User: What surface does this antibody Fv cover on its target, a luciferase family protein from Halobacteria?

Target: MIRRNSPLVERLIREAGSWPGVTVGDHRFGGTEFLVASREIGHVHGWGMLDVNFLRRLRDVLVDADLTGVHHLLTDSGWTTFMLRTEADYDRARWLLRLSYLYQVSVLQKRADGTEPYAAVDVAAELRKLDPPEAVRAAFERRSAPA

Starting design: VH: QVQLVQSGAEVKKPGSSVKVSCKASGGSLRTSVVSWVRQAPGQGLEWMGWIVQIYRNINYAQKFQGRVIITADESSNTAYMELNSLKSEDTAVYYCAKLRLLLYDRGAEVDPSDAAIWGQGTMVTVSS VL: DIVLTQTPLSLPVSLGDQASISCRSSQSLVDRHGDNDFHWYLQKPGQSPKLLIYKVSNRASGVPDRFSGSGSGTDFTLKISRVEAEDLGVYFCSQVSSSDTLTFGAGTKLELK

Co-folded model of the target and the binder:
Amino acid sequence: MIRRNSPLVERLIREAGSWPGVTVGDHRFGGTEFLVASREIGHVHGWGMLDVNFLRRLRDVLVDADLTGVHHLLTDSGWTTFMLRTEADYDRARWLLRLSYLYQVSVLQKRADGTEPYAAVDVAAELRKLDPPEAVRAAFERRSAPA
Amino acid sequence: QVQLVQSGAEVKKPGSSVKVSCKASGGSLRTSVVSWVRQAPGQGLEWMGWIVQIYRNINYAQKFQGRVIITADESSNTAYMELNSLKSEDTAVYYCAKLRLLLYDRGAEVDPSDAAIWGQGTMVTVSS
Amino acid sequence: DIVLTQTPLSLPVSLGDQASISCRSSQSLVDRHGDNDFHWYLQKPGQSPKLLIYKVSNRASGVPDRFSGSGSGTDFTLKISRVEAEDLGVYFCSQVSSSDTLTFGAGTKLELK
């Protein structure tokens, strides 16, 4: 039987699917998507194409820092594309998806009543663990809404 | 401007196979949903399957599973549909169509203004 | 499998008439993102089909504003406010399911009385 997901993609799905409030579902064209409270943080195809959703300013900083690439189709958007092909790629793939997750949780917590699975996530502590470059941290922590 | 040009008409005997080509110009098939759709004389449209090269995704309609093979060659920007074990009821015009890849995009309102381009069709006649 | 049922199958009109074509889906077409991946095509005599309306209500490039689409879930409608000669042909509804399958309705022939 031919496996449809690489072992690295299966590992990412298992790990990200364990994050508080993340649901895993089918994505079109044989992909798997990750949602938190109906907000899509990203999706991945079985051979390792990982698309991660960011605010445009955060996407721009990540691409400028060579941490990920512009989206393979939506080049004028907050979406990014990263190729998860080797064990060396796994830490960056997880890092990118986790960053998007933490940003969405930070937004959702402003409206939460404390009963949601992500309510107890300490976004600041988790962001510190990711140890992003200063430009990425500044873009993540900026209080202003997009333009 | 994107155009899809298909191979010429074919006359086939029952039990044989046909392979129809669909060459794109002005745009890449690699990043598109390329569907194959047939239309028997006087009848409606029948989806056969699709290929999405960038996602390595091929789906077949259940009716054609086991008889149809859809492939693509990125270097020539050409998609192919092969239908095996031909019967007289396979007589139809066979179309390729470049259909909406970006329809799945969330969080952005994408206007895929060139999303559905069809080839001119290839008549395949199956008669003994 | 999702079945699309078009009504009527034949719609005779006079030029200048309003026309209305229905398409009903056997299942709701609303995906988990709230979108309906539902479209209309027009096939003029002797031609390949062409996209007319995508995602229920959006006109394809070059499609006049006398064409409008509406609906949600299972019931969809295409309207032509004033039929012109170039509008004659067969109209097909279509959907792309979350299981990555595509289906067409049987078609509605818009023809002169």
């Amino acid at each position: 039987m031919i496996r449809r997901n690489s072992p690295l993609v299966e590992r990412l799905i298992r790990e990200a699917g364990s994050w508080p409030g993340v649901t895993v579902g089918d994505h079109r064209f044989g992909g798997t998507e990750f949602l938190v409270a109906s907000r899509e943080i990203g999706h991945v195809h079985g051979w390792g194409m990982l698309d991660v959703n960011f605010l445009r300013r955060l996407r721009d900083v990540l691409v400028d820092a060579d941490l990920t690439g512009v989206h393979h189709l939506l080049t004028d958007s907050g979406w990014t594309t990263f190729m998860l092909r080797t064990e060396a790629d796994y830490d960056r793939a997880r890092w990118l998806l986790r960053l998007s997750y933490l940003y969405q949780v930070s937004v959702l917590q402003k409206r939460a009543d404390g009963t949601e699975p992500y309510a107890a996530v300490d976004v600041a502590a988790e962001l510190r663990k990711l140890d992003p470059p200063e430009a990425v941290r500044a873009a993540f922590e900026r209080r202003s809404a997009p333009a | 401007q994107v155009q899809l040009v298909q191979s010429g008409a074919e006359v086939k005997k029952p039990g044989s196979s046909v392979k129809v080509s669909c060459k794109a110009s002005g745009g890449s098939l690699r990043t598109s949903v390329v569907s194959w759709v047939r239309q028997a004389p006087g009848q409606g449209l029948e989806w056969m399957g699709w290929i999405v090269q960038i996602y390595r995704n091929i789906n077949y309609a259940q009716k054609f599973q086991g008889r149809v093979i859809i492939t693509a060659d990125e270097s020539s920007n050409t998609a192919y549909m092969e239908l095996n074990s031909l019967k007289s009821e396979d007589t139809a015009v066979y179309y390729c169509a470049k259909l909406r890849l970006l329809l799945y995009d969330r969080g952005a309102e994408v206007d895929p203004s060139d999303a559905a381009i069809w080839g001119q069709g290839t008549m395949v006649t199956v008669s003994s | 499998d999702i079945v699309l049922t078009q009504t009527p199958l034949s719609l005779p009109v006079s030029l200048g008439d309003q026309a209305s074509i229905s398409c009903r889906s056997s299942q709701s077409l609303v995906d988990r993102h709230g979108d309906n991946d539902f479209h209309w095509y027009l096939q003029k005599p002797g031609q390949s089909p062409k996209l007319l309306i995508y995602k229920v209500s959006n006109r394809a490039s070059g499609v006049p504003d006398r064409f409008s689409g509406s609906g949600s879930g299972t019931d969809f409608t295409l309207k032509i406010s004033r039929v012109e000669a170039e509008d004659l042909g067969v109209y097909f509804c279509s959907q792309v399911s979350s299981s990555d399958t595509l289906t067409f309705g049987a078609g509605t022939k818009l023809e002169l009385k």

Advisor: It covers a patch of strands and loops with a greasy side, around target Phe29, Trp47, Met49, Leu73 and Leu74, and a charged side, around Arg28 and Glu33. The heavy chain (HC) mainly takes the first and the light chain (LC) the second. Binder residues carry these labels and are numbered sequentially along each chain; unlabelled residues are the target's. Every structure and outcome here is computed, and nothing is measured.

User: Is HC Tyr104Asn affinity-enhancing, affinity-reducing or neutral?

Advisor: Neutral, by prediction. The CDR-H3 tyrosine rests against His27 and Arg28, whereas asparagine only grazes Leu74 and Trp79. The binder shifts and picks up other contacts with Leu73 and Phe29, which may compensate. The starting design stays.

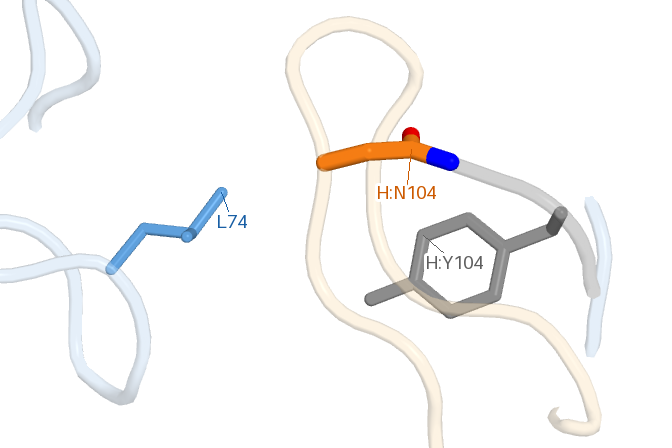
HC Tyr104Asn near target Leu74, with the old binder laid onto the new pose, the old side chain gray, the new orange and target residues blue. These views use one predicted model apiece and draw its polar contacts as dashes; the text follows the consensus of the predictions, so the two can differ.

User: Is HC Thr31Ile + LC Asp100Asn a stronger or weaker binder?

Advisor: Neither; it is modelled about on par and is not kept. In CDR-H1, isoleucine loses threonine's contact with Leu73. In CDR-L3, uncharged asparagine gives up the salt bridge to Arg28 but still hydrogen-bonds to the Phe29 backbone. The pose moves, and HC Leu103 replaces HC Leu101 against Phe29 and Leu73.

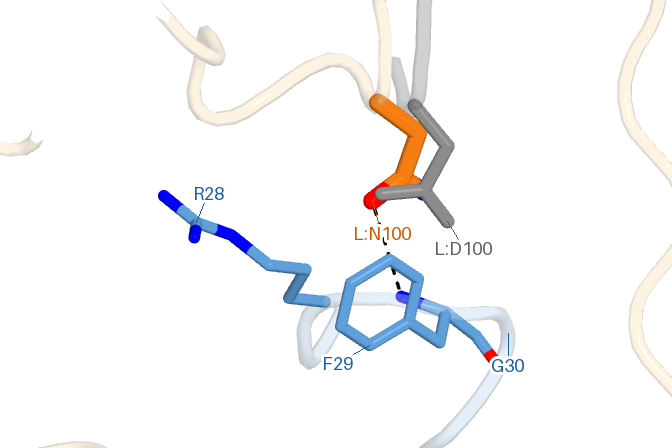
LC Asp100Asn with target Arg28, Phe29 and Gly30.

User: After LC Asp100Glu, how well does it bind?

Advisor: Probably about as well as before, by prediction, so the start remains. The longer glutamate keeps the packing and the bond to the Phe29 backbone, but not the Arg28 salt bridge, which again seems dispensable.

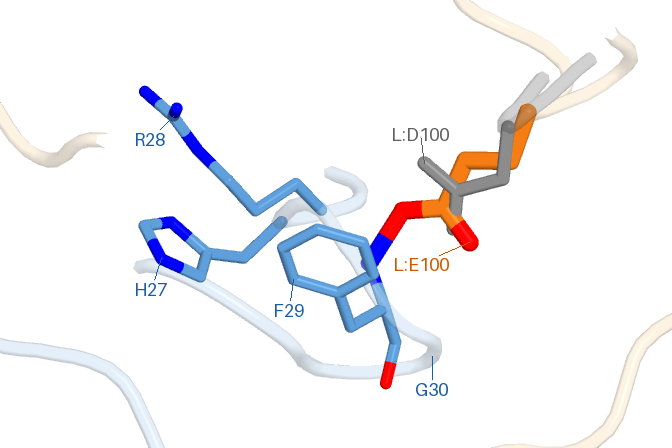
LC Asp100Glu with target His27, Arg28, Phe29 and Gly30.

User: What happens to binding if we go with HC Asp105Leu?

Advisor: Predicted binding improves, making this the best design so far. Aspartate in CDR-H3 lies against Leu74 alone, while leucine reaches Leu73 too. A greasy side chain likely suits these leucines better than a charge that prefers water.

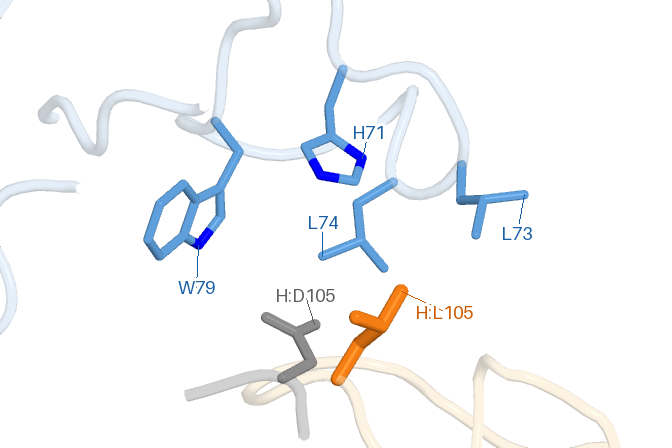
HC Asp105Leu with target His71, Leu73, Leu74 and Trp79.

User: True or false: HC Tyr104Asn would boost affinity on this new background.

Advisor: False; computed affinity goes down, and tyrosine stays. Its ring here lies on Arg28 and Phe29, while asparagine again just brushes Leu74 and Trp79. The binder shifts and HC Leu105 loses both target leucines, which may be why a previously harmless mutation now has a cost.

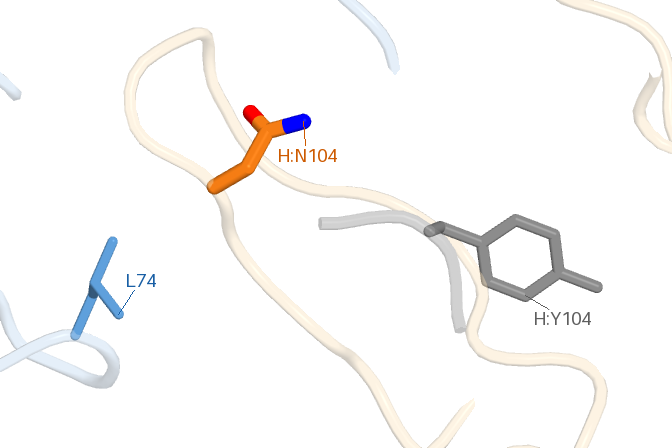
HC Tyr104Asn near target Leu74, with the old binder laid onto the new pose.

User: Is binding better after HC Tyr55Val, or not?

Advisor: Not. It is predicted to be far worse and is dropped. This CDR-H2 tyrosine spans Phe29, His45, Met49 and His72, hydrogen-bonding to the last. Valine gains a backbone hydrogen bond to Trp47 but loses Met49 and His72, apparently too short to fill the site.

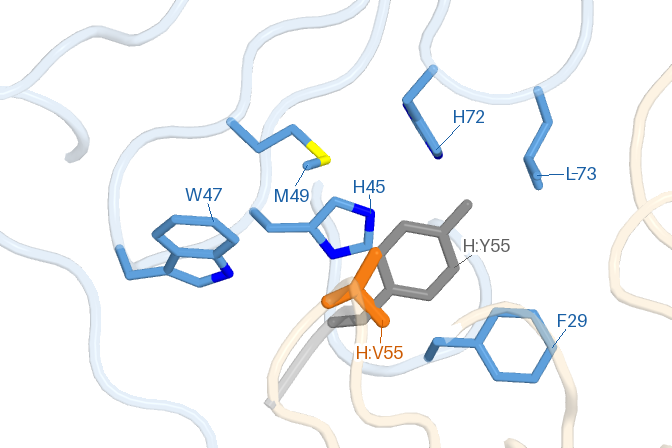
HC Tyr55Val with target Phe29, His45, Trp47, Met49, His72 and Leu73.

User: How would you classify LC Arg32Lys?

Advisor: As affinity-enhancing in the model, and it is carried forward. Both CDR-L1 residues form a salt bridge with Glu33. Lysine trades arginine's packing on Gly25 and Leu35 for a hydrogen bond to the Asp26 backbone, so its compact charged tip may fit better.

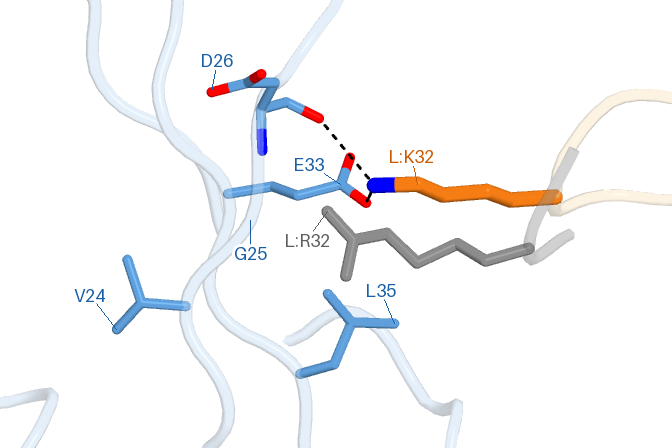
LC Arg32Lys with target Gly25, Asp26, Glu33 and Leu35.

User: Is HC Leu99Ala + LC Val96Leu stronger or weaker than the best design so far?

Advisor: Stronger, by prediction, and both mutations stay. HC position 99 has no steady target contact either way. In CDR-L3, valine scarcely reaches Arg28, while the longer leucine settles against Arg28 and Phe29. That packing could help, but neither mutation is tested alone.

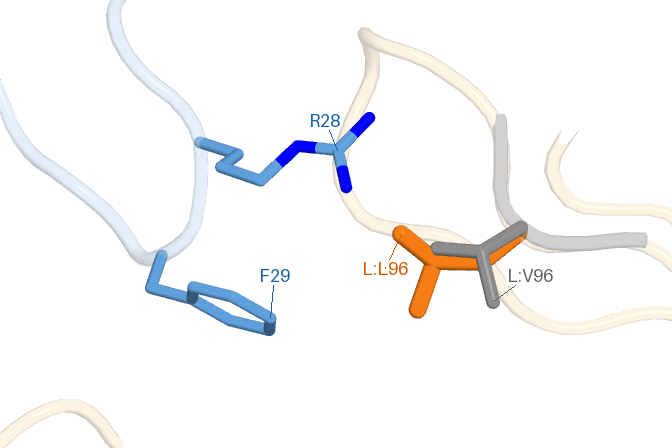
LC Val96Leu with target Arg28 and Phe29.

User: How well does it bind after LC Asp100Arg?

Advisor: Less well, the model suggests, so aspartate stays. Arginine forms a salt bridge with Asp26 but abandons the packing on Arg28 and Phe29 and the hydrogen bonds to the Phe29 and Gly30 backbone. The new ion pair seems a poor trade for that grip.

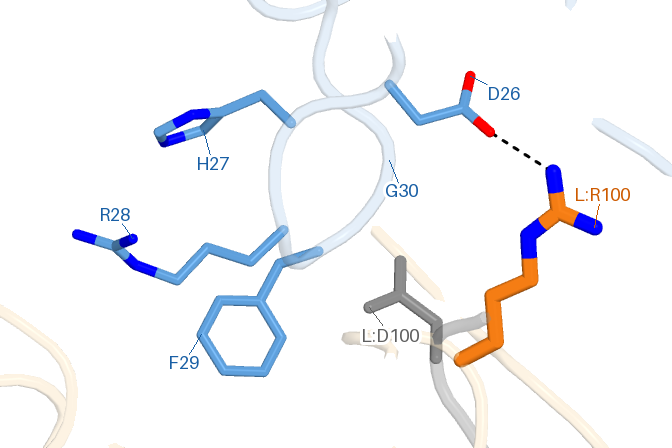
LC Asp100Arg with target Asp26, Arg28, Phe29 and Gly30.

User: What happens with HC Leu101Met?

Advisor: Predicted binding gets weaker, and leucine remains. Both residues touch Phe29 and Leu73 from CDR-H3, but with methionine, HC Tyr104 loses Arg28. Leucine's branched shape may support the loop better.

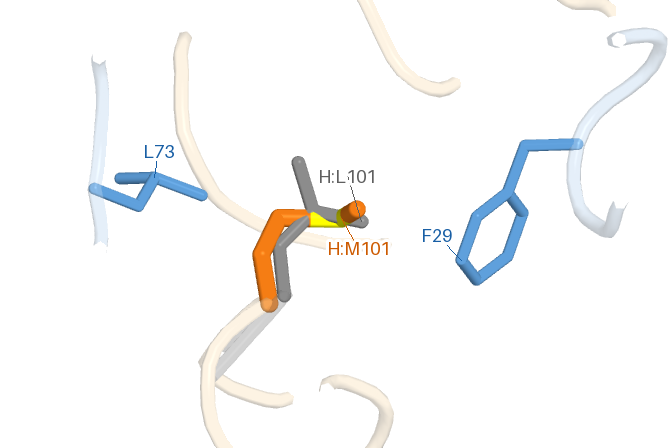
HC Leu101Met with target Phe29 and Leu73.

User: True or false: HC Tyr104Ser + LC Lys32Arg would raise affinity.

Advisor: False; modelled affinity falls steeply, and neither is kept. Serine loses the ring's contacts with Arg28 and Phe29 and only skims Leu74. Arginine keeps the Glu33 salt bridge but not the bond to Asp26. The pose shifts, taking HC Thr31 and HC Leu105 off Leu73. Both mutations may contribute.

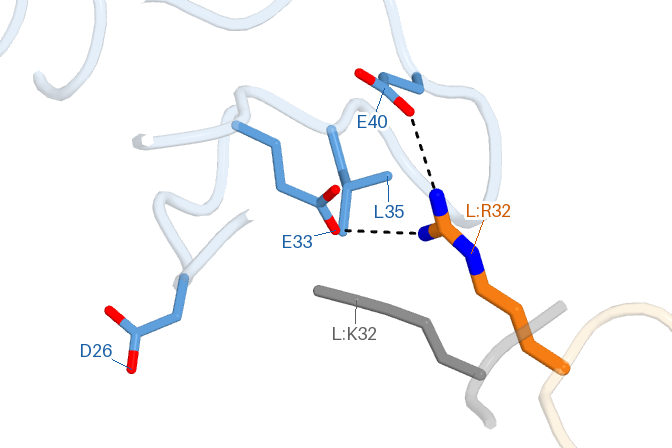
LC Lys32Arg with target Asp26, Glu33 and Leu35.

User: Is binding better after HC Ala108Leu?

Advisor: No, the prediction is worse, so alanine stays. Leucine packs from CDR-H3 against Leu74, which alanine hardly reaches. That looks favorable, and the contacts don't explain the decline.

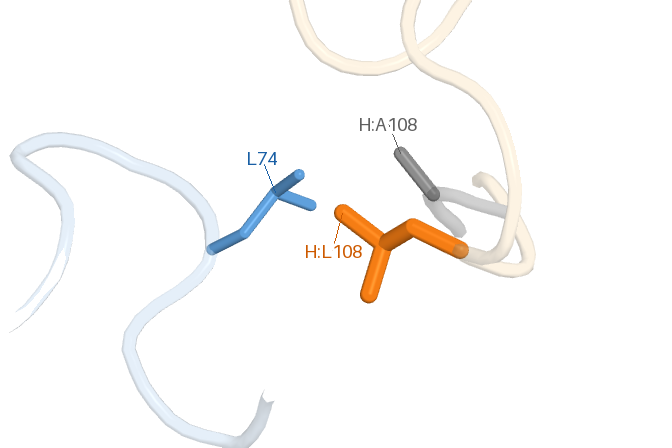
HC Ala108Leu with target Leu74.

User: Is HC Asn57Leu + LC Leu96Gln enhancing, reducing or neutral?

Advisor: Sharply affinity-reducing, by prediction, and it is set aside. In CDR-H2, leucine adds Ile2 and Trp47 to asparagine's Phe29 contact, but HC Tyr55 loses His45 and HC Arg56 loses Trp47. Polar glutamine gives up the LC leucine's packing on Arg28 and Phe29. Either mutation could be responsible.

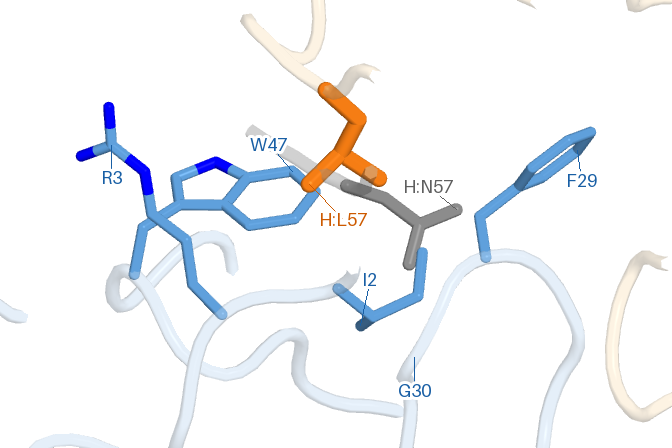
HC Asn57Leu with target Ile2, Phe29 and Trp47.

User: Is HC Asn57Ser stronger or weaker?

Advisor: Stronger in the model, and it becomes the best design so far. Asparagine leans on Phe29, whereas the smaller serine hydrogen-bonds to its backbone. LC Asp100 loses its bond to Gly30 but regains the Arg28 salt bridge, and the LC Ser97 backbone bonds to Arg28. Serine may let this target loop seat more snugly.

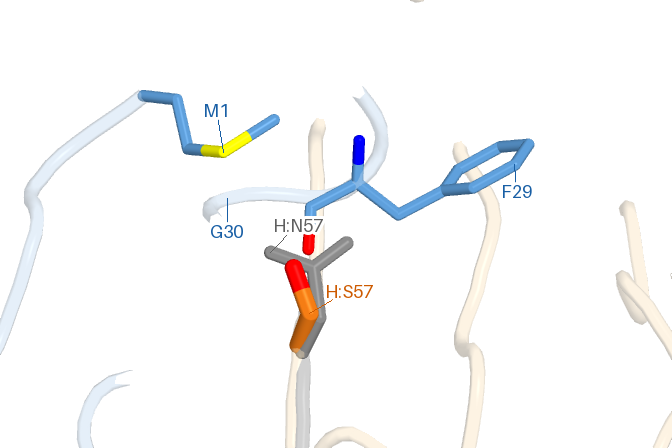
HC Asn57Ser with target Met1, Phe29 and Gly30.

User: After HC Leu101Phe, how well does it bind?

Advisor: Much less well, by prediction, so leucine stays. The ring touches the same Phe29 and Leu73, so contacts alone don't account for this. Together with the methionine variant, it suggests that shape matters here beyond greasiness.

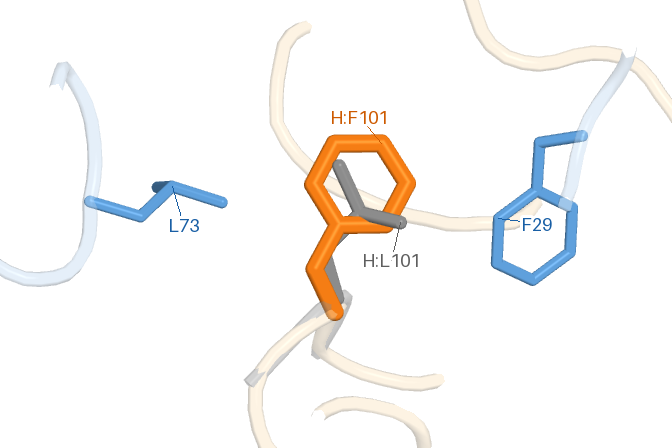
HC Leu101Phe with target Phe29 and Leu73.

User: What happens if we go with LC Asp100Trp?

Advisor: Computed binding gets far weaker, and the variant is dropped. Tryptophan touches Arg28 and bonds to the His27 backbone, but loses the salt bridge and the bond to Phe29. LC Asp31 pairs with Arg28 instead, while the LC Leu96 and LC Ser97 backbones let go of it. Like arginine, this bulky residue seems unable to hold the Phe29 backbone, as asparagine and glutamate can.

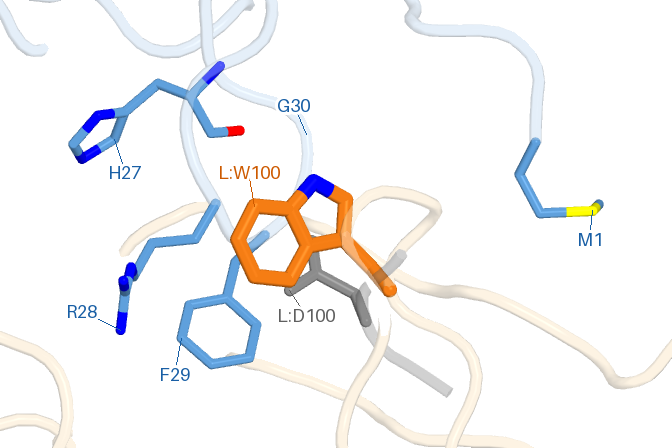
LC Asp100Trp with target His27, Arg28 and Phe29.

User: Which design comes out best, and what does this target want?

Advisor: The best carries HC Asn57Ser + HC Leu99Ala + HC Asp105Leu + LC Arg32Lys + LC Val96Leu. It is predicted to bind far better than the start, with a confidently modelled interface.

Final design: VH: QVQLVQSGAEVKKPGSSVKVSCKASGGSLRTSVVSWVRQAPGQGLEWMGWIVQIYRSINYAQKFQGRVIITADESSNTAYMELNSLKSEDTAVYYCAKARLLLYLRGAEVDPSDAAIWGQGTMVTVSS VL: DIVLTQTPLSLPVSLGDQASISCRSSQSLVDKHGDNDFHWYLQKPGQSPKLLIYKVSNRASGVPDRFSGSGSGTDFTLKISRVEAEDLGVYFCSQLSSSDTLTFGAGTKLELK

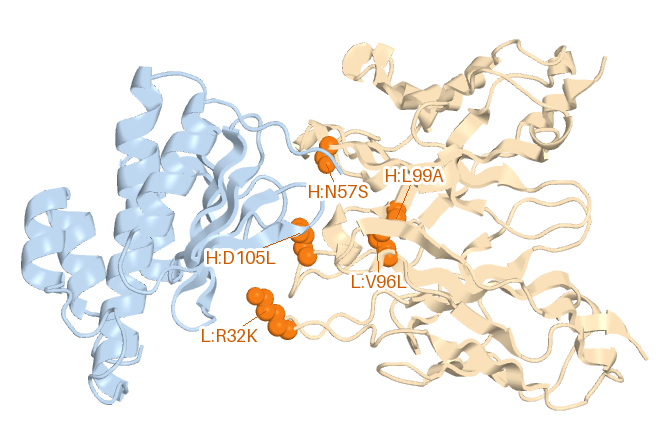
The whole final complex, target pale blue and binder pale orange, with side chains that differ from the start as orange spheres.

The predictions favor enclosing Phe29 with hydrophobic and aromatic side chains: HC Val33, HC Trp50, HC Val52, HC Tyr55, HC Leu101, HC Tyr104 and LC Leu96, the last supported only by paired mutations. HC Tyr55 also reaches Met49 and His72, and HC Leu105 covers Leu73 and Leu74. The Phe29 backbone suits modest polar partners, HC Ser57 and LC Asp100. On the charged side, LC Asp37 and LC Asp100 pair with Arg28, and Glu33 favors lysine over arginine at LC 32.

They argue against shrinking HC Tyr55 or, once HC Leu105 is present, HC Tyr104. They also disfavor methionine or phenylalanine at HC 101, arginine or tryptophan at LC 100, and leucine at HC 108, where added greasy contact brings no benefit.